Interviewer: What is the target, and where does the design begin?

Designer: The target is a type II toxin-antitoxin system RelE/ParE family toxin from Haliscomenobacteraceae, and the binder is a nanobody.
Target sequence: MPTRHILITPAAQAGLTQARDYLNERRDGLGDEFINDFLDVVNPLLSFPDLYPPVRGKIRRGIVNRFRYIFTYIVQDDAIVIARVIHGRTNTEYY
Starting nanobody, numbered straight along the chain like the target: DVQLQASGGGSVQAGGSLRLSCVASQNIGDFKSMGWYRQVPGSQRERVALILFNFIDPAGSVEGRFTISRDNAKNSIYLQMNNLKPEDSAVYYCRARNGKEYWGQGTQVTVSS

In silico complex, binder last:
Amino acid sequence: MPTRHILITPAAQAGLTQARDYLNERRDGLGDEFINDFLDVVNPLLSFPDLYPPVRGKIRRGIVNRFRYIFTYIVQDDAIVIARVIHGRTNTEYY
Amino acid sequence: DVQLQASGGGSVQAGGSLRLSCVASQNIGDFKSMGWYRQVPGSQRERVALILFNFIDPAGSVEGRFTISRDNAKNSIYLQMNNLKPEDSAVYYCRARNGKEYWGQGTQVTVSS
Repeated sequence: MPTRHILITPAAQAGLTQARDYLNERRDGLGDEFINDFLDVVNPLLSFPDLYPPVRGKIRRGIVNRFRYIFTYIVQDDAIVIARVIHGRTNTEYY
Repeated sequence: DVQLQASGGGSVQAGGSLRLSCVASQNIGDFKSMGWYRQVPGSQRERVALILFNFIDPAGSVEGRFTISRDNAKNSIYLQMNNLKPEDSAVYYCRARNGKEYWGQGTQVTVSS
């Protein structure tokens, strides 16, 4: 079977940059740790695209636990598309 | 295991350019995160540039002057460093990650005024 690849959308790239910059302002190097953790939670999707639960339609949600960031993604035939990376704030949308 | 070998450092006058190379002992396509860091004695390593999948993330401190690239055919990543300044003097390290983290031995860059 053909191997899927990870594609990070411009919106998700902006979210990664914002998260990295915010975390580095809190402590030097913390944003780099977040990027490493993000890679570690996303990389298994190359083998297990349905690993994280669906939230609506084809959209699935994963969590970068230590940093309380979430990402959303869609599984396509040839790609895992990371659509958003956002901070999981404590409100009704946090689910 | 995985070996990363950095090269291309040296001495250059301010305003000059250098191109650093990092050659991996195995296919760099296996690494989803690769980048360059630098360190001066007494300080922590500072990220200079990162590639994560299709995301390229240069550090703000080198804004616009440095470009990271990769060449899968040569198992290499590069750092093109332009308009060098004395504050860019450091040991530059390449790094690769795919679950486990690997570092090169570093290459010295010295920029004189």
Every structure here is a computed model, and every verdict on binding rests on a predicted interface score, not a measurement.

Interviewer: The first step makes two mutations in CDR3 of the binder, R97M and N98T. What happens?

Designer: Together they are predicted to destabilize the complex strongly, so the starting design remains the current lead. In that lead, the binder's R97 forms a salt bridge with the target's D40 and rests against N36 and L39, while N98 just reaches N43. Methionine has no charge to offer D40, which probably matters, but the pair can't be separated. The model also doesn't place the new side chains reliably.

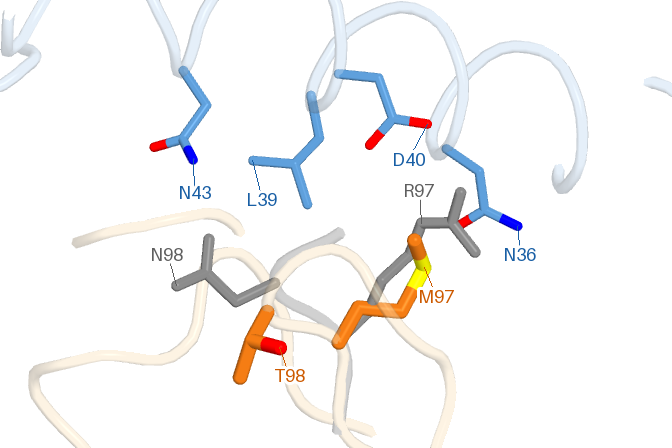
Close-up of R97M and N98T, with the old side chains in gray, the new ones in orange and the target's N36, L39, D40 and N43 in blue. In every panel, a dashed line is a polar contact in that particular model; the text goes by what most predictions agree on, which may be fewer bonds.

Interviewer: Next come F53W and D57H, both in CDR2. How does that pair do?

Designer: It is expected to hurt, by a plain margin, and the lead stands. F53 sits among the target's I6, I8, L39 and V42, a greasy patch where strand meets helix. D57 pairs its negative charge with the target's R20. Histidine is a poor substitute for that charge, which may be part of the cost. Whether the larger tryptophan also costs something is unclear, since neither new side chain has a dependable position.

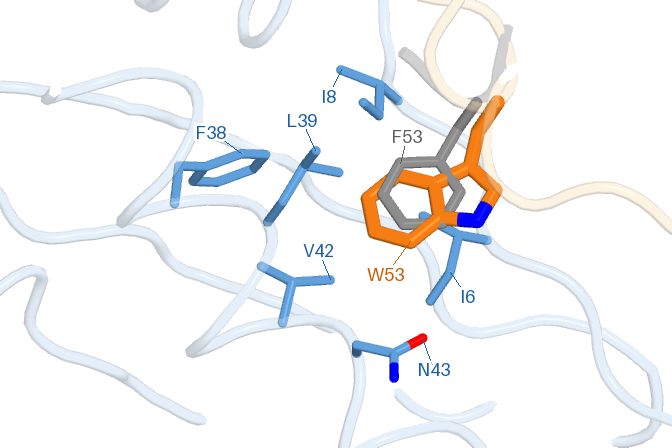
Close-up of F53W, with the target's I6, I8, F38, L39, V42 and N43.

Interviewer: Now position 53 alone, with F53G. What do the predictions say?

Designer: The mutation is predicted to destabilize the complex, again plainly, and it isn't carried forward. Glycine has no side chain to fill the space, and only a faint contact with the target's I6 survives. The binder shifts in the model and its L52 gains contact with I8, but that doesn't make up the difference. The likely reason is simply lost greasy surface.

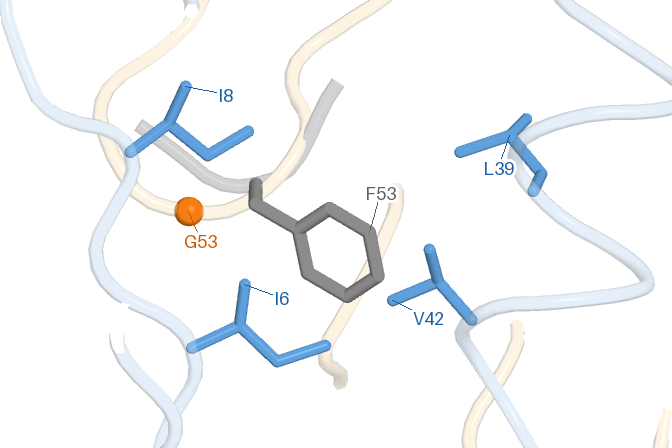
Close-up of F53G, with the target's I6, I8, L39 and V42.

Interviewer: The neighbouring position is next: L52R. Does the complex tolerate it?

Designer: No, this one is expected to hurt badly, so the lead is unchanged. L52 lies against the target's F38 and L39, both greasy. Arginine brings a positive charge to a spot that offers it no obvious partner, a plausible reason for the loss. Its exact placement is uncertain in the model.

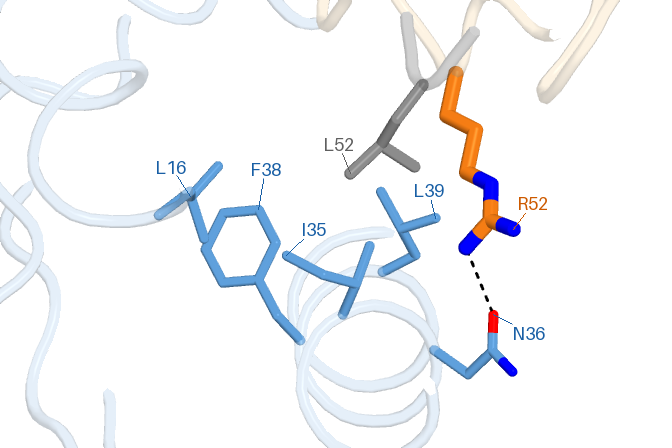
Close-up of L52R, with the target's L16, I35, N36, F38 and L39.

Interviewer: What about N54V, still in CDR2?

Designer: A large loss is predicted, and N54 stays. Its side chain hydrogen-bonds to the backbone of the target's I8 and also touches L7. Valine is of similar size but can't make that bond, which probably explains much of the result. The valine's own position isn't resolved with any certainty.

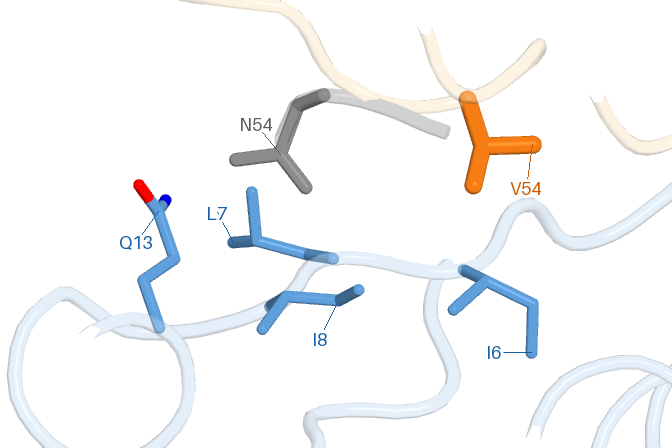
Close-up of N54V, with the target's I6, L7, I8 and Q13.

Interviewer: Back to position 53, this time with F53M. How does methionine fare?

Designer: It is predicted to destabilize the complex strongly, and phenylalanine is retained. Methionine is greasy too, so greasiness alone doesn't seem to be enough beside the target's I6, I8, L39 and V42. The loss of the flat aromatic ring is a reasonable suspect. With no trustworthy placement for the methionine, the contacts can't confirm it.

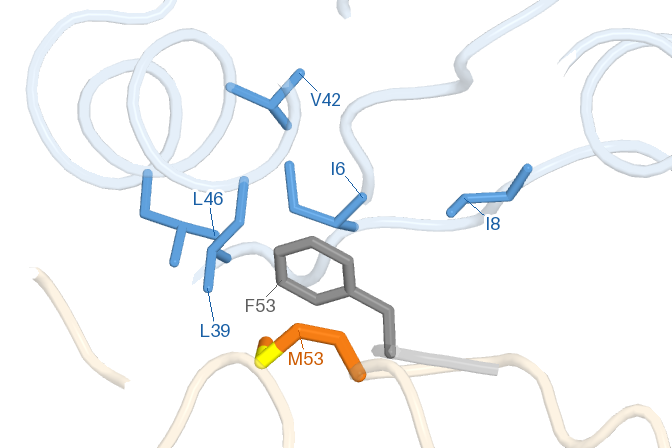
Close-up of F53M, with the target's I6, I8, L39, V42 and L46.

Interviewer: And F55L, two residues along?

Designer: That is expected to hurt, and by a lot, so F55 stays in the current lead. Its ring covers the target's Q13 and L16, on a helix. Leucine keeps the greasy character but is smaller and not aromatic, so it may cover less of that surface. Here too, the model leaves the new side chain's position in doubt.

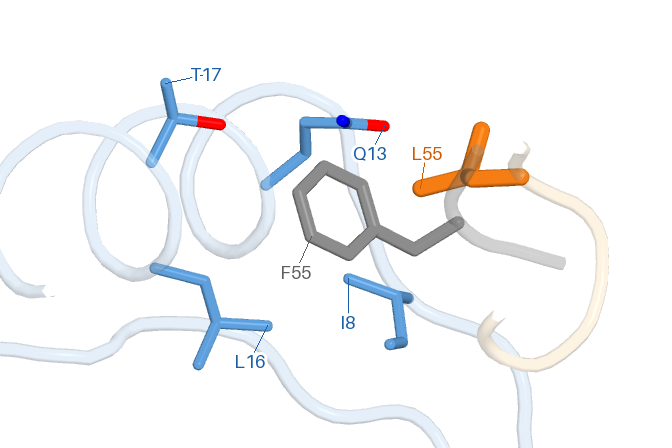
Close-up of F55L, with the target's I8, Q13, L16 and T17.

Interviewer: The next step pairs N54R in CDR2 with N98Y in CDR3. What is the verdict?

Designer: The pair is predicted to destabilize the complex strongly, and neither mutation is kept. N54 holds the backbone of the target's I8, whereas N98 has only a slight contact with N43. Swapping asparagine for a long, charged arginine beside L7 and I8 looks costly, but the tyrosine's share can't be told apart. Neither replacement settles into a clear position.

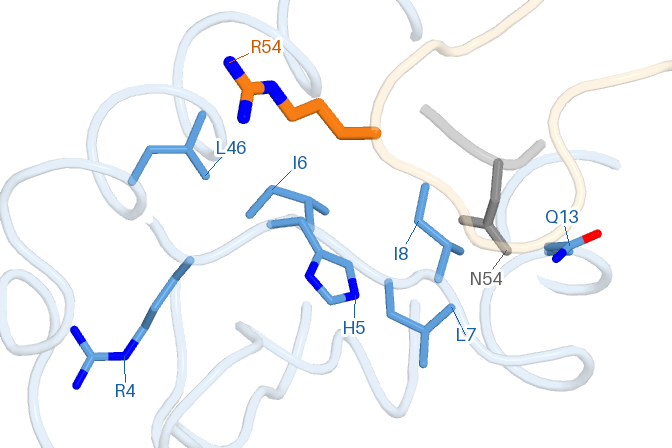
Close-up of N54R, with the target's R4, H5, I6, L7, I8, Q13 and L46.

Interviewer: Turning to CDR1, what does K32S do?

Designer: It is predicted to stabilize the complex by a large margin and becomes the current lead. Both K32 and S32 touch the target's L39, so the listed contact barely changes. One inference is that a lysine's charge gains little next to a leucine, and small, neutral serine removes that burden. Nearby, L52 trades F38 for I35, and F53 gives up I8.

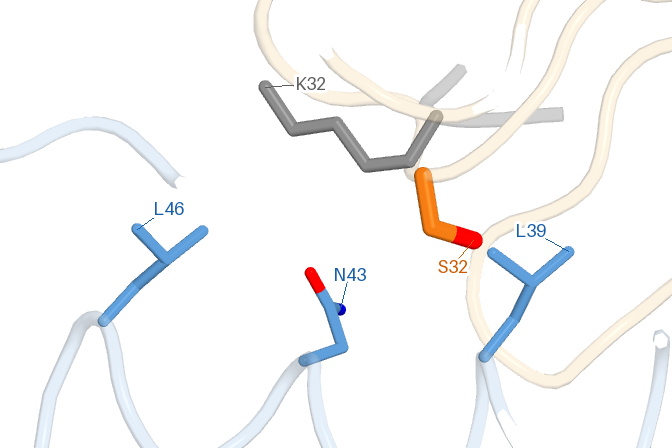
Close-up of K32S, with the target's L39, N43 and L46.

Interviewer: With S32 in place, the next mutation is N54M. What follows?

Designer: A severe loss is expected, so the lead keeps N54. Methionine can't replace the side-chain hydrogen bond to the backbone of the target's I8, and its contact with L7 goes as well. All that is left is a weak touch on I6. As with valine, a greasy side chain seems unable to stand in for a polar one here.

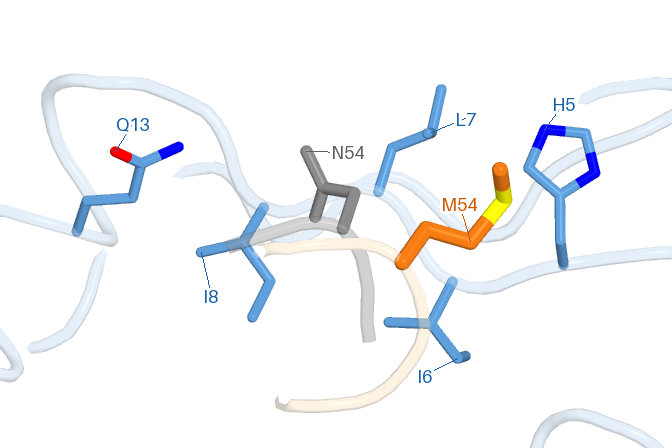
Close-up of N54M, with the target's H5, I6, L7, I8 and Q13.

Interviewer: D57P in CDR2 and R97V in CDR3 come together. What is predicted?

Designer: The two together are expected to hurt greatly, and the lead stays put. Two salt bridges disappear: D57 with the target's R20, and R97 with D40. P57 scarcely reaches R20, and V97 finds no lasting contact. The binder moves in the model, bringing its S33 onto L39, P58 onto T17 and R47 into a hydrogen bond with N36. The lost charge pairs are the likely cause, though the shares of the two mutations are unknown.

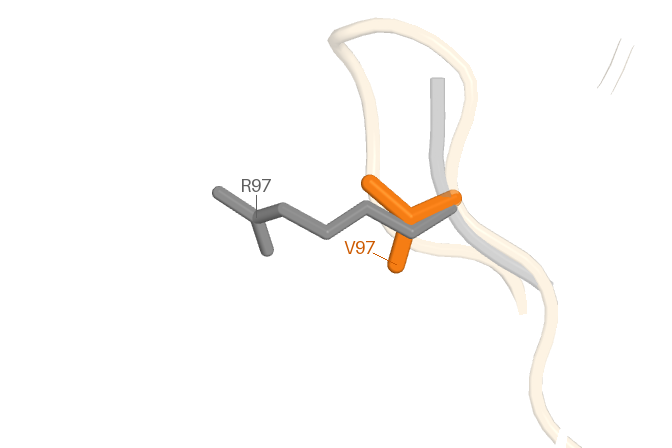
Close-up of R97V, with no target residue near enough to be drawn.

Interviewer: Next is S33R, in CDR1. How does it score?

Designer: Badly: it is predicted to destabilize the complex strongly, and S33 is kept. Serine only grazes the target's L39, while the arginine lies against it. In exchange, CDR3 loses ground, as R95 drops its hydrogen bond to N36 and R97 its contact with that same residue. A bulky, charged side chain may be pushing the neighbouring loop out of place.

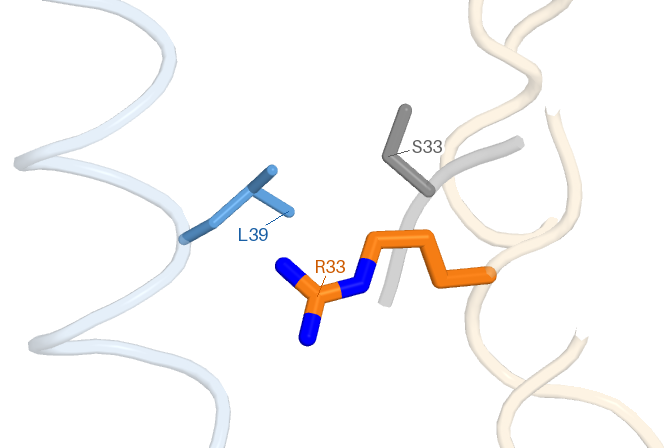
Close-up of S33R, with the target's L39.

Interviewer: Then two in CDR3, R95S and G99A. Better or worse?

Designer: Worse, by a plain margin, so the lead doesn't change. R95 hydrogen-bonds to the target's N36, and the shorter serine makes no lasting contact. G99 has only a marginal touch on D40, which the alanine doesn't hold. S32 gains a hydrogen bond to N43, and R47 gains one to N36, yet these don't compensate. The lost R95 bond is the more obvious suspect, but the pair was never split.

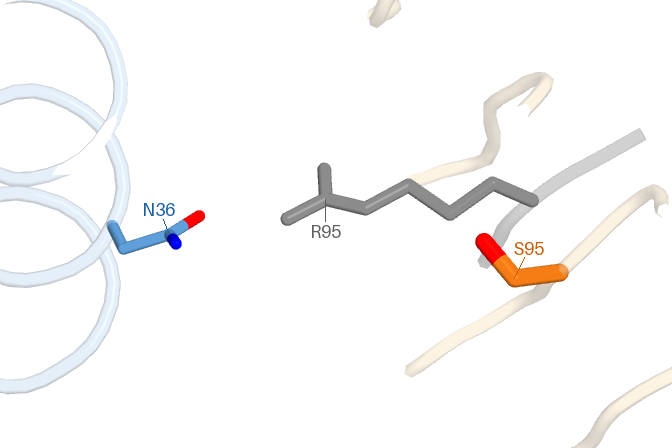
Close-up of R95S, with the target's N36.

Interviewer: And S33A together with G99N?

Designer: This pair is expected to hurt plainly, and it is left out of the lead. The contacts say little about why. A33 brushes the target's L39 much as S33 does, and N99 merely loses the faint touch that G99 has on D40. No firm reason can be given, nor can either mutation be singled out.

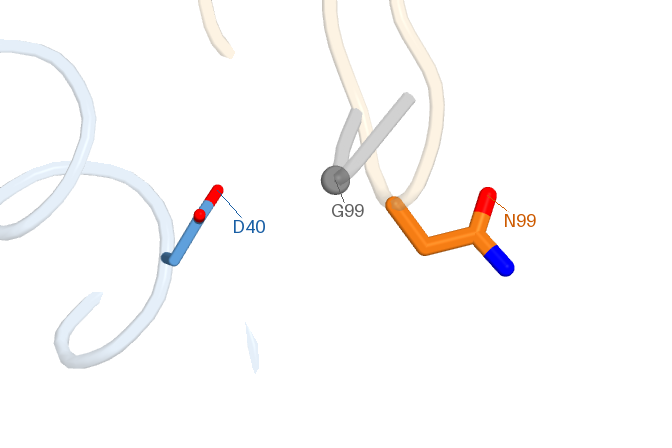
Close-up of G99N, with the target's D40.

Interviewer: Position 32 returns with S32P. Does proline change anything?

Designer: Hardly: the prediction is neutral, and the lead keeps serine. P32 touches the target's L39 and adds N43. Around it, L52 swaps I35 for I8 and F38, and F53 regains I8. These gains don't translate into a better prediction. Serine and proline are both small and uncharged, which may be why they come out alike.

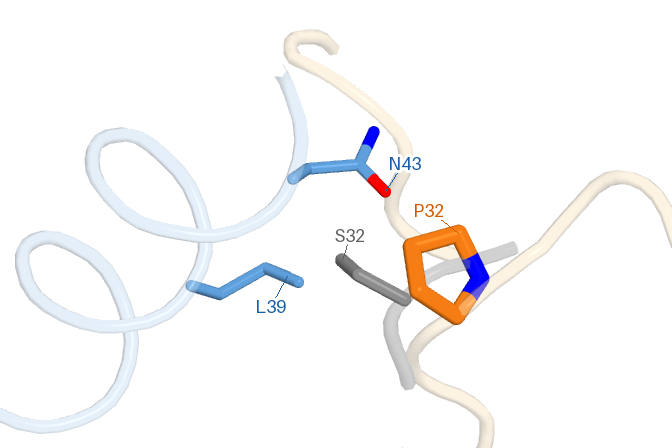
Close-up of S32P, with the target's L39 and N43.

Interviewer: Now a double mutation in CDR2, F53Y with F55W. What is its effect?

Designer: Together they are predicted to stabilize the complex, a plain gain, and both enter the current lead. Y53 stays on the target's I6 and L39 and now hydrogen-bonds to N43. W55 keeps Q13 and reaches L16, though it gives up I8, and L52 loses I35. Both positions remain aromatic, while tyrosine adds a polar group and tryptophan a larger surface. Either could be the source of the gain, since the two were not tried apart.

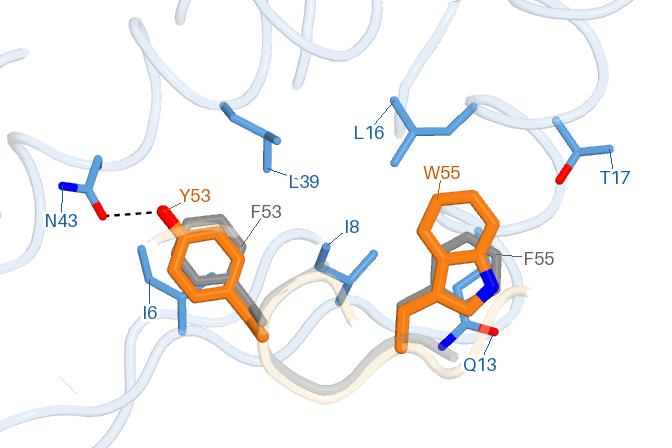
Close-up of F53Y and F55W, with the target's I6, I8, Q13, L16, T17, L39 and N43.

Interviewer: The residue between them is next, with I56P. Any consequence?

Designer: It is expected neither to help nor to hurt, and I56 remains. Neither isoleucine nor proline has a lasting contact with the target, which fits the flat result.

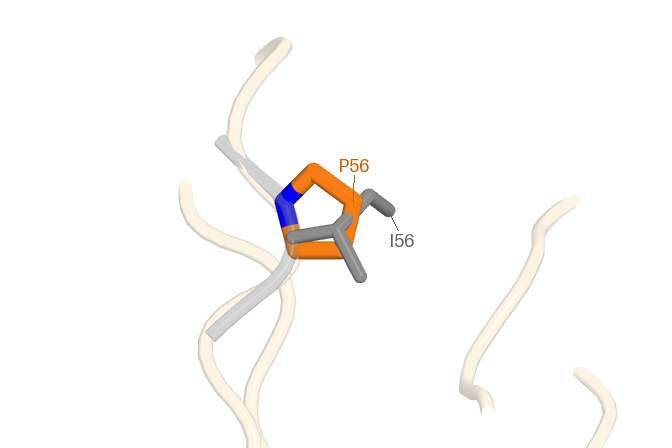
Close-up of I56P, with no target residue near enough to be drawn.

Interviewer: And L52M, back at a position seen earlier?

Designer: It is predicted to stabilize the complex, again plainly, and M52 joins the lead. Both side chains rest on the target's L39. The visible change is next door, where W55 gains contact with I8 and I35. Methionine is greasy like leucine but more flexible, which may let the tryptophan settle better.

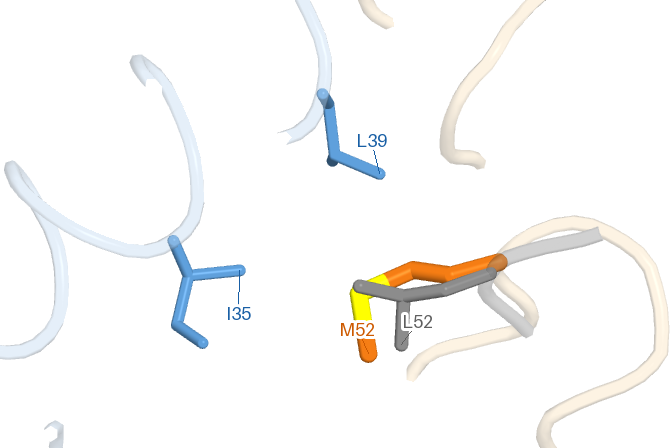
Close-up of L52M, with the target's I35 and L39.

Interviewer: Where does that leave the design?

Designer: This lead is the best overall, predicted to be far better than the start. It carries four mutations: K32S, L52M, F53Y and F55W.
Final nanobody: DVQLQASGGGSVQAGGSLRLSCVASQNIGDFSSMGWYRQVPGSQRERVALIMYNWIDPAGSVEGRFTISRDNAKNSIYLQMNNLKPEDSAVYYCRARNGKEYWGQGTQVTVSS

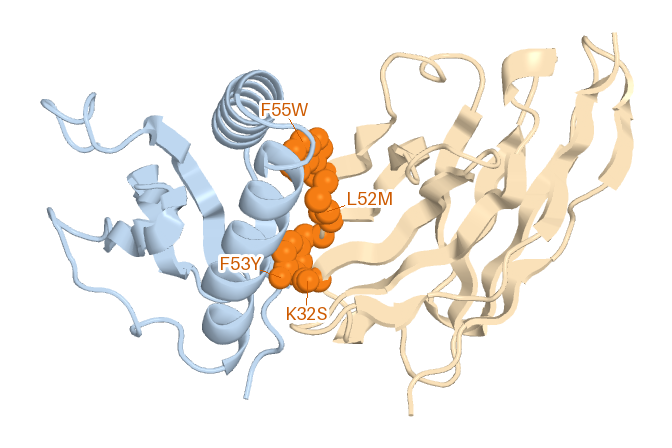
The whole final complex, with the target in pale blue, the binder in pale orange and the four changed side chains as orange spheres.

Interviewer: So what does this target want from a binder?

Designer: The predictions favor a CDR2 that fills the greasy groove between the target's strand, I6 to I8, and its helices. Positions 53 and 55 want large aromatic side chains. Glycine and methionine fail at 53, leucine fails at 55, and tyrosine with tryptophan does best, though only as a pair. Position 52 wants a flexible, greasy residue and no charge.

Position 54 wants asparagine, for its hydrogen bond to the backbone of I8. Valine and methionine each cost a great deal there, and arginine did too in a pair.

Around that core, charges should be matched. D57 faces the target's R20, and R97 faces D40. Every step that removes either one is predicted to hurt, but always alongside another mutation, so their individual worth is unproven. The same caution applies to R95 and its bond to N36.

In CDR1, position 32 favors something small and uncharged, and position 33 should not carry a bulky arginine. Position 56, which faces away from any lasting contact, seems free to vary, at least to proline.